The target is a PEP-CTERM sorting domain-containing protein from Methylovulum.

Target sequence: MFKPFKTVYTASVFTALMLLTPSSQAADFNYTFGGTVDSGLLLNETFSGSFSYSDLLLTHSGDESINLSTLSFNFLSTPFGLGDADITATADFLDGAFLGVNFSVGGFDPAFALVSGYGIGLLEAAYFSYDTRSGDSGLGSISYQQSNSVDEPVSIALFGIGLAGLGLSRRRAKNGWDQ

Starting minibinder: MKVIVELPYPASVFRKGKMYFVKRALLVKEDGIYRIYELDENNNIINNLGQIPKKIFKAMKEYGKILEILEEDDD

Folding the sequences together gives this model.
């Protein structure tokens, strides 16, 4: 880490080629989240974590699932990350409005997921779910908070107004969803 | 109550340790239990996804396009 001449020179020669290909500078959006299990045998257990994604991947139009850049998740005193995911973990959007995360882990007992509001078009439809090998299952509500400055404040009122407009009347319906 | 809905985009549902993406659903409410079945385009049941959260059930019914009402709610 402390070889400034080598780093500067090497970055100048080899990194210029790599930097030229992904030339856009994007702010990663960072979120924290958490909640409490509200049913099943794991009632009152908590879960929490954080994630990020690149704003460059959003077009702000239609349905989008954006791969997470980072993910840290804690449940039952056990840490999890992107390497534990059964499917590609994504942040989901409709017309640029955040709908939550899809992330699932099947290699643990309980198996569990963050389930986004994708398809329904409402962040309020996002939830946590687990299943045990013994046949127990439970649910939980998720609270998401954006943890860095961006053009879209994490205010529930502002975010909720946008989502309510999209979720109640604004899906593909403005663009011919009902054909 | 039994109703068939179609969502504009496949909704995420986690059951039995696996994530499903449901475009067309049969929503069944009986005795305070809210269940979902995934349907194909011919309305054949292709997955029994079991019980789902009440608020998700209601959101699918309210937000989805109702294709058919097979049985009305009694309340």
């Amino acid at each position: 880490m402390f070889k400034p001449f080598k780093t500067v020179y090497t970055a100048s020669v080899f990194t210029a080629l790599m930097l030229l290909t992904p030339s856009s500078q994007a702010a990663d959006f960072n979120y924290t989240f958490g909640g409490t299990v509200d049913s099943g045998l794991l009632l009152n257990e908590t879960f929490s974590g954080s994630f990020s994604y690149s704003d460059l991947l959003l077009t702000h139009s239609g349905d989008e699932s954006i791969n997470l850049s980072t993910l840290s998740f804690n449940f039952l005193s056990t840490p999890f990350g992107l390497g534990d995911a059964d499917i590609t973990a994504t942040a989901d959007f409709l017309d640029g409005a955040f709908l939550g995360v899809n992330f699932s882990v099947g290699g643990f007992d309980p198996a569990f997921a963050l389930v986004s509001g994708y398809g329904i078009g409402l962040l309020e439809a996002a939830y946590f779910s687990y299943d045990t090998r013994s046949g127990d299952s439970g649910l939980g509500s998720i609270s998401y908070q954006q943890s860095n400055s961006v053009d879209e404040p994490v205010s529930i009122a502002l975010f909720g107004i946008g989502l309510a407009g999209l979720g109640l009347s604004r899906r593909r319906a403005k663009n011919g969803w009902d054909q | 109550m039994k109703v068939i809905v179609e969502l504009p985009y496949p909704a995420s549902v986690f059951r039995k340790g696996k994530m499903y993406f449901v475009k067309r659903a049969l929503l069944v409410k009986e005795d305070g239990i809210y269940r979902i079945y995934e349907l194909d385009e011919n309305n054949n049941i292709i997955n029994n996804l079991g019980q789902i959260p009440k608020k998700i059930f209601k959101a699918m019914k309210e937000y989805g396009k109702i294709l058919e009402i097979l049985e009305e709610d009694d309340d």

Every structure and effect described here is a computed prediction, and none has been confirmed by experiment.

The first step is A11→W, in the binder's second strand, where alanine grazes the target's Y118, G119 and I120. Applied to the starting design, our initial reference, it yields a looser predicted binder. No reliable pose emerges, so the reason is uncertain, but tryptophan may be too bulky beside this target loop.

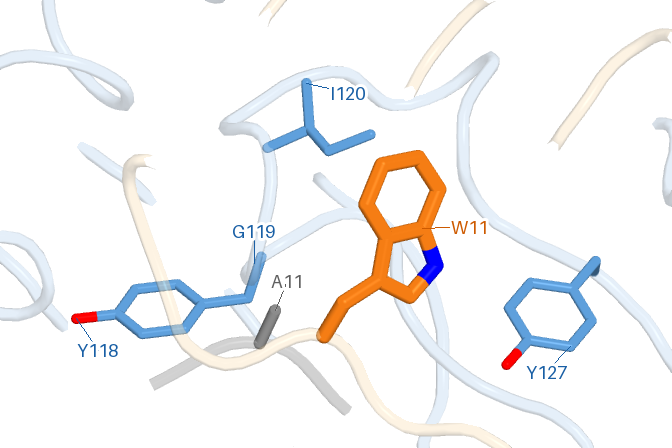
A11→W near the target's Y118, G119, I120 and Y127, with the old side chain gray, the new one orange and target residues blue. These views use one predicted model apiece and draw its polar contacts as dashes; a bond that most other predictions lack is treated as absent in the text.

Next comes R15→Y, replacing a second-strand arginine that forms a salt bridge with the target's D131. Put simply, the binder is predicted to stick about as before. Tyrosine only brushes D131, and the binder's G17 loses its backbone hydrogen bond to that residue. Neither interaction seems essential, and the reference stands.

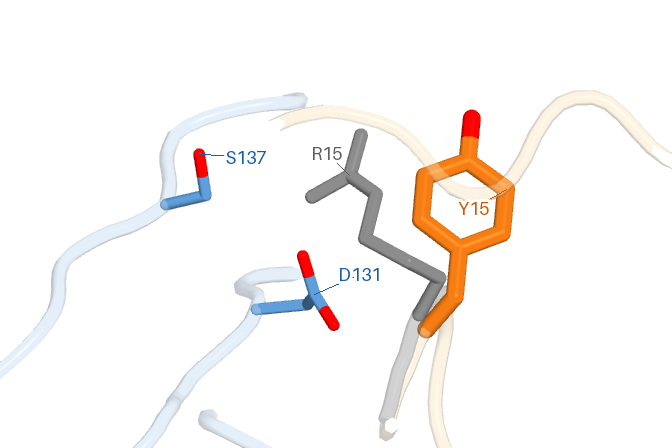
R15→Y beside the target's D131 and S137.

In the binder's third strand, M19 rests against the target's I87, N102 and V115. Given M19→S, the variant is expected to fall far short of the reference. Its placement on the target is unreliable. A short, polar serine probably leaves bare the largely nonpolar patch that methionine covers.

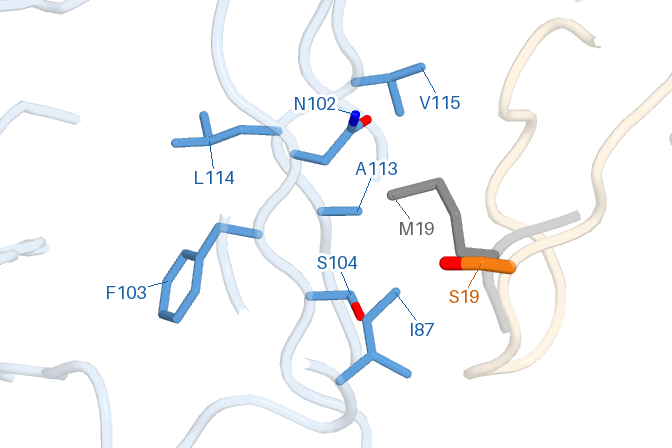
M19→S among the target's I87, N102, A113 and V115.

M19→P replaces the same methionine, again starting from its contacts with the target's I87, N102 and V115. The result is a much looser predicted binder, with no dependable pose. Proline lacks methionine's reach and has no backbone amide hydrogen for strand pairing, so both packing and fold may suffer.

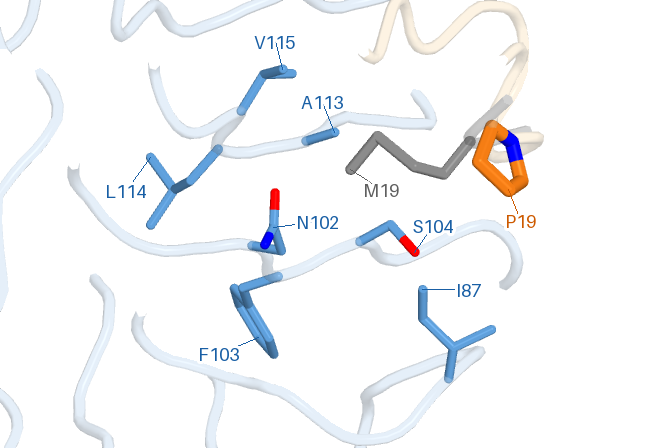
M19→P with the target's I87, N102, A113 and V115.

Y9→Q alters a binder loop where tyrosine lies against the target's D63, L94 and Y118. This replacement is predicted to make the binder stick more tightly, and the variant becomes the reference. Glutamine still touches D63 and Y118 but leaves L94. A flexible polar side chain may suit the aspartate's surroundings better, although the contacts alone do not explain the gain.

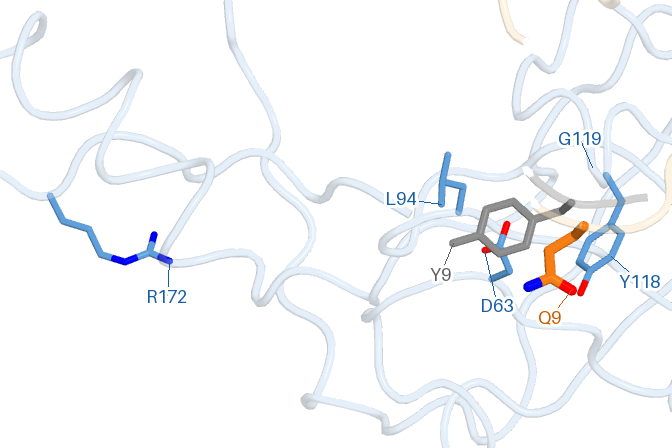
Y9→Q near the target's D63, L94 and Y118.

The binder's S12, in the second strand, hydrogen-bonds to the target's N102. With S12→E, the variant is expected to bind less well than the reference. Glutamate keeps the bond and packs against N102, but brings its negative charge close to the target's D92. Despite some new contacts elsewhere, the binder's F14, G17 and M19 lose their hold on the target's S129, D131 and I87, respectively. Charge repulsion and added bulk may both contribute.

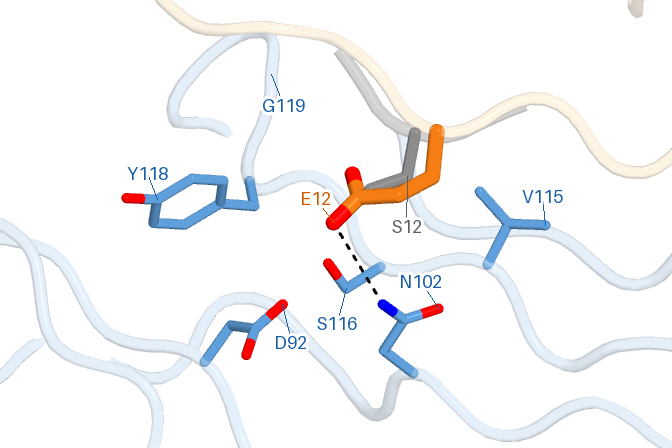
S12→E near the target's D92, N102 and V115, with the old binder overlaid on the new pose.

S12→T adds just a methyl group to the serine that bonds with the target's N102. Applied to the reference, it yields a far looser predicted binder. The hydrogen bond survives, threonine packs against N102, and the binder's M19 and Y63 pick up the target's A113 and I120. These contacts do not account for the drop, but taken together, glutamate and threonine suggest little tolerance for anything larger than serine.

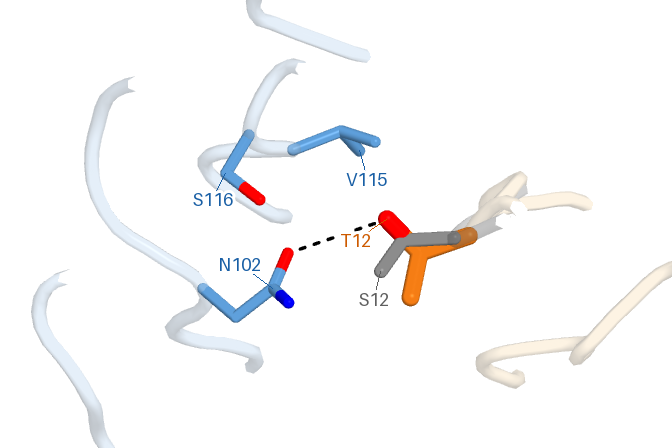
S12→T beside the target's N102, V115 and S116.

M19→F puts a ring in place of the methionine, which in the current reference touches the target's I87 and V115. In short, predicted binding stays about the same, and methionine is retained. Phenylalanine keeps those partners and also reaches the target's N102, F103, S104 and A113. The site appears to need a sizable hydrophobic side chain, with no extra reward for wider coverage.

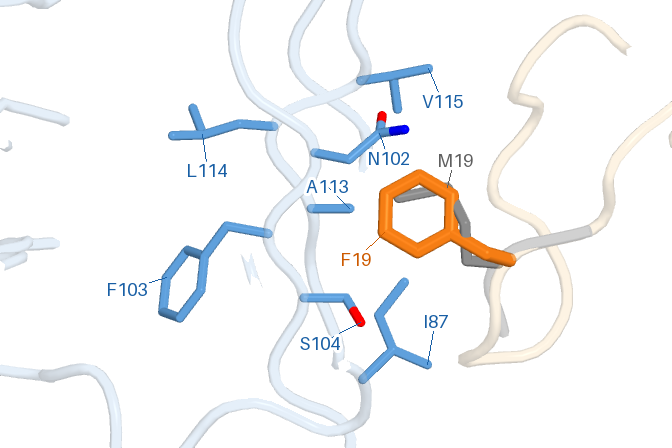
M19→F against the target's I87, N102, F103, S104, A113 and V115.

A11→L returns to the alanine that lightly contacts the target's loop from Y118 to I120. The variant is expected to rank far below the reference in binding. Leucine packs against the target's G119 and I120, while the binder's G17 loses its bond to the target's D131. As with tryptophan, a larger side chain may push the partners out of their preferred alignment.

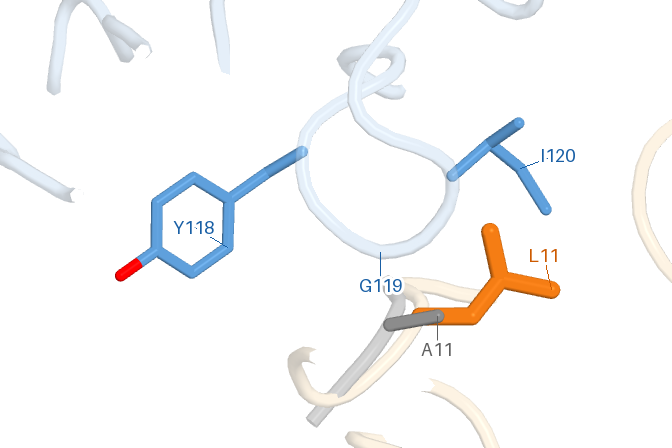
A11→L beside the target's Y118, G119 and I120.

F21→L changes a third-strand residue that only skims the target's I87 and N102. It gives a looser binder in the prediction. Leucine makes no lasting target contact, the binder's Q9 shifts from the target's Y118 to G119, and the bond from the binder's G17 to the target's D131 disappears. The ring may help indirectly, by supporting the binding face.

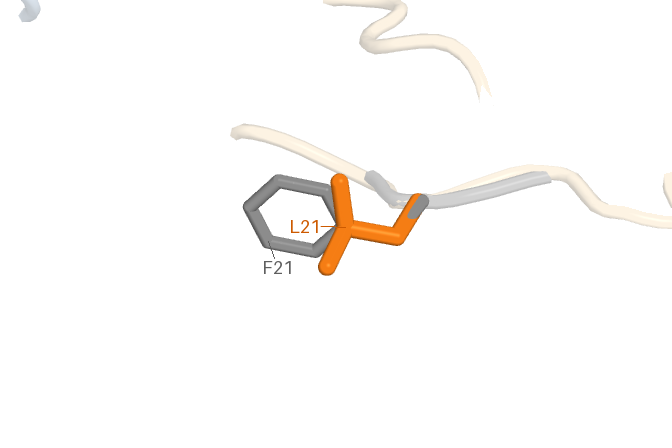
F21→L, with the old binder overlaid on the new pose and no target residue near enough to draw.

In the binder's first helix, I56 sits against the target's A125 and Y127. Put simply, I56→M makes the binder stick far more tightly in the model, and it joins Q9 in the reference. Methionine keeps both partners and extends to the target's I120. Its longer, unbranched side chain probably fits this hydrophobic surface better. The binder's P53 also meets the target's Y127, but it does so in weaker variants too, making that a less likely explanation.

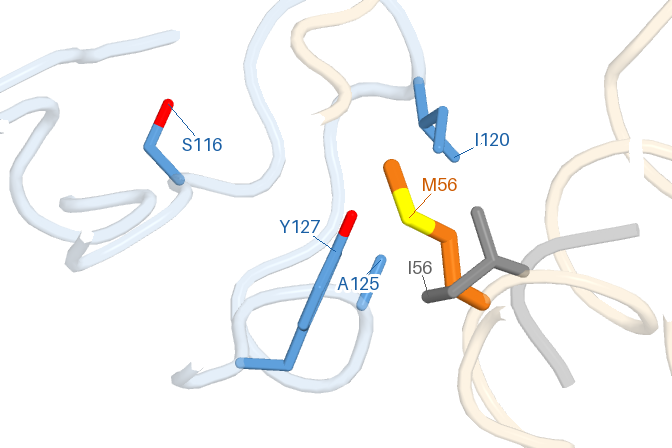
I56→M among the target's I120, A125 and Y127.

The next step is F14→L/M56→Y. The binder's F14, in the second strand, lies on the target's S104, A111, F112, A113 and S129 and makes a backbone hydrogen bond to Y127, while M56 touches the target's I120, A125 and Y127. Given this pair, the variant is expected to fall well short of the reference. Leucine retains S104 and A113 and moves toward I87 and N102, without the backbone bond, and tyrosine loses A125. The binder's R15, G17 and M19 also shed contacts. The interface seems to shift, but neither replacement can be blamed alone.

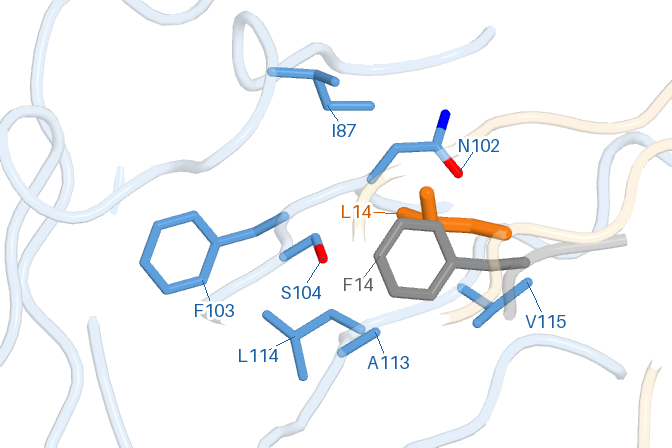
F14→L near the target's I87, N102, S104 and A113, with the old binder overlaid on the new pose.

R15→H/A25→G replaces the arginine, now paired with the target's D131 and hydrogen-bonded to S137, along with a fourth-strand alanine that has no stable target contact. Together they yield a predicted binder roughly equivalent to the reference, and neither is kept. Histidine only grazes D131, and glycine stays clear of the target. This agrees with the tyrosine result: the salt bridge appears dispensable.

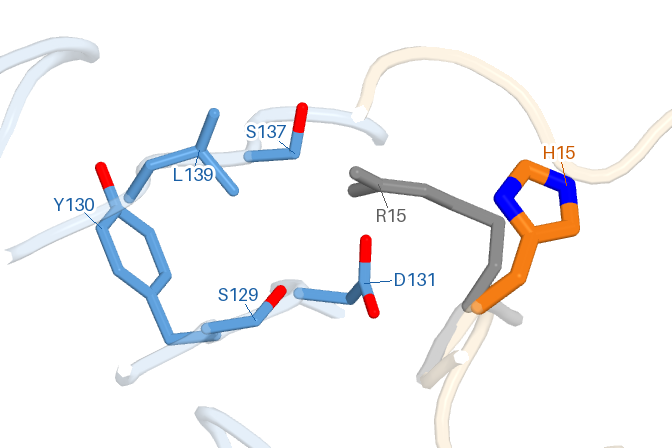
R15→H beside the target's D131 and S137.

P8→K/Y63→K introduces lysines at a binder loop proline that brushes the target's G119 and at a first-helix tyrosine that touches the target's L122. The binder is predicted to stick more tightly, and both replacements enter the reference. K8 makes no persistent target contact, whereas K63 lies along the target's I120 and L122. Lysine's hydrocarbon stem may suit these residues, and its charge may offset the binder's E62, now close to the target's like-charged E124. The gain cannot be assigned to either replacement separately.

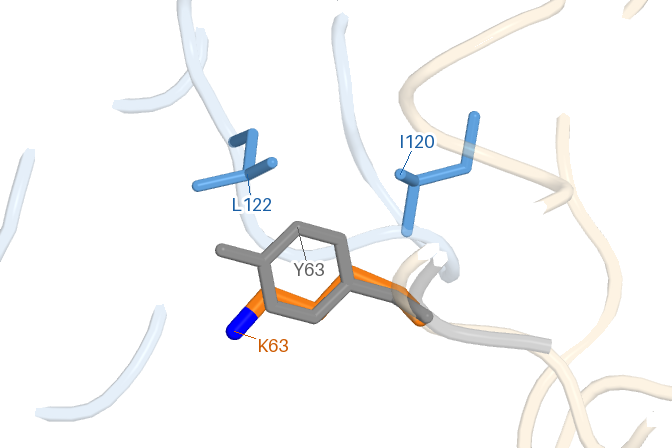
Y63→K alongside the target's I120 and L122.

M19→F/Q51→E combines a change at the methionine on the target's I87 and V115 with one at a sixth-strand glutamine on the target's L139. This variant is expected to about equal the reference, which is therefore unchanged. Phenylalanine again spreads over the target's N102, F103, S104 and A113 as well, and glutamate maintains the L139 contact. Since M19→F alone was neutral earlier, the new charge probably matters little.

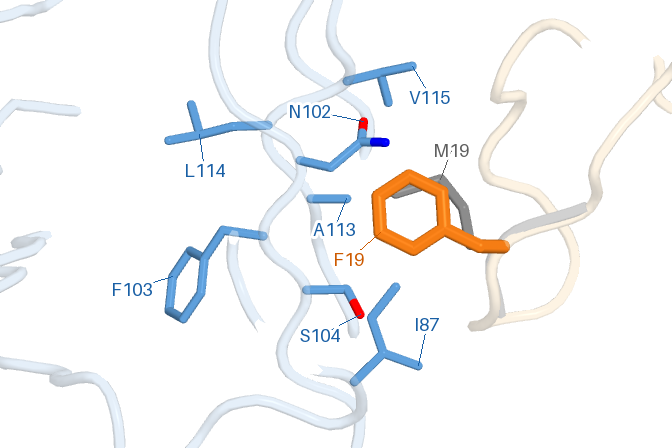
M19→F over the target's I87, N102 to S104, A113 and V115, with the old binder overlaid on the new pose.

The best design overall carries P8→K/Y9→Q/I56→M/Y63→K. It has a confidently modelled interface and is predicted to bind far better than the starting design.

Final minibinder: MKVIVELKQPASVFRKGKMYFVKRALLVKEDGIYRIYELDENNNIINNLGQIPKKMFKAMKEKGKILEILEEDDD

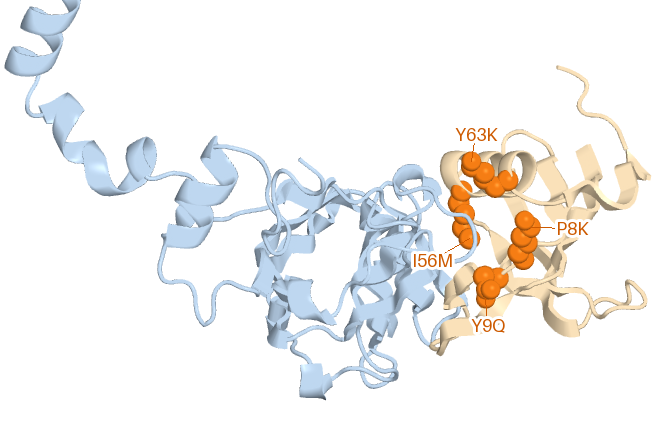
The whole final complex, with the target pale blue, the binder pale orange and the side chains that differ from the start as orange spheres.

For this target, the predictions favor hydrophobic coverage of two neighboring surfaces. On the target's strands, the binder's F14 lies across S104, A111 to A113 and S129, and is worth keeping, although it was never replaced alone. Binder position 19 needs a large nonpolar side chain, methionine or phenylalanine, over the target's I87 and V115. On the second surface, flexible methionine at binder position 56 spans the target's I120, A125 and Y127 and gives the clearest predicted gain. The binder's M60 and K63 add to the cover on I120, and its P53 rests on the target's Y127 and L139.

Around these patches, the predictions favor small residues at binder positions 11 and 12: alanine by the target's I120, and serine bonding to its N102. They also prefer glutamine over tyrosine at 9, phenylalanine over leucine at 21, and lysines at 8 and 63 as a pair, while position 15 tolerates losing its salt bridge. They argue against bulk at 11, threonine or glutamate at 12, serine or proline at 19, and leucine at 14 combined with tyrosine at 56. Extra contacts alone are no assurance of tighter predicted binding.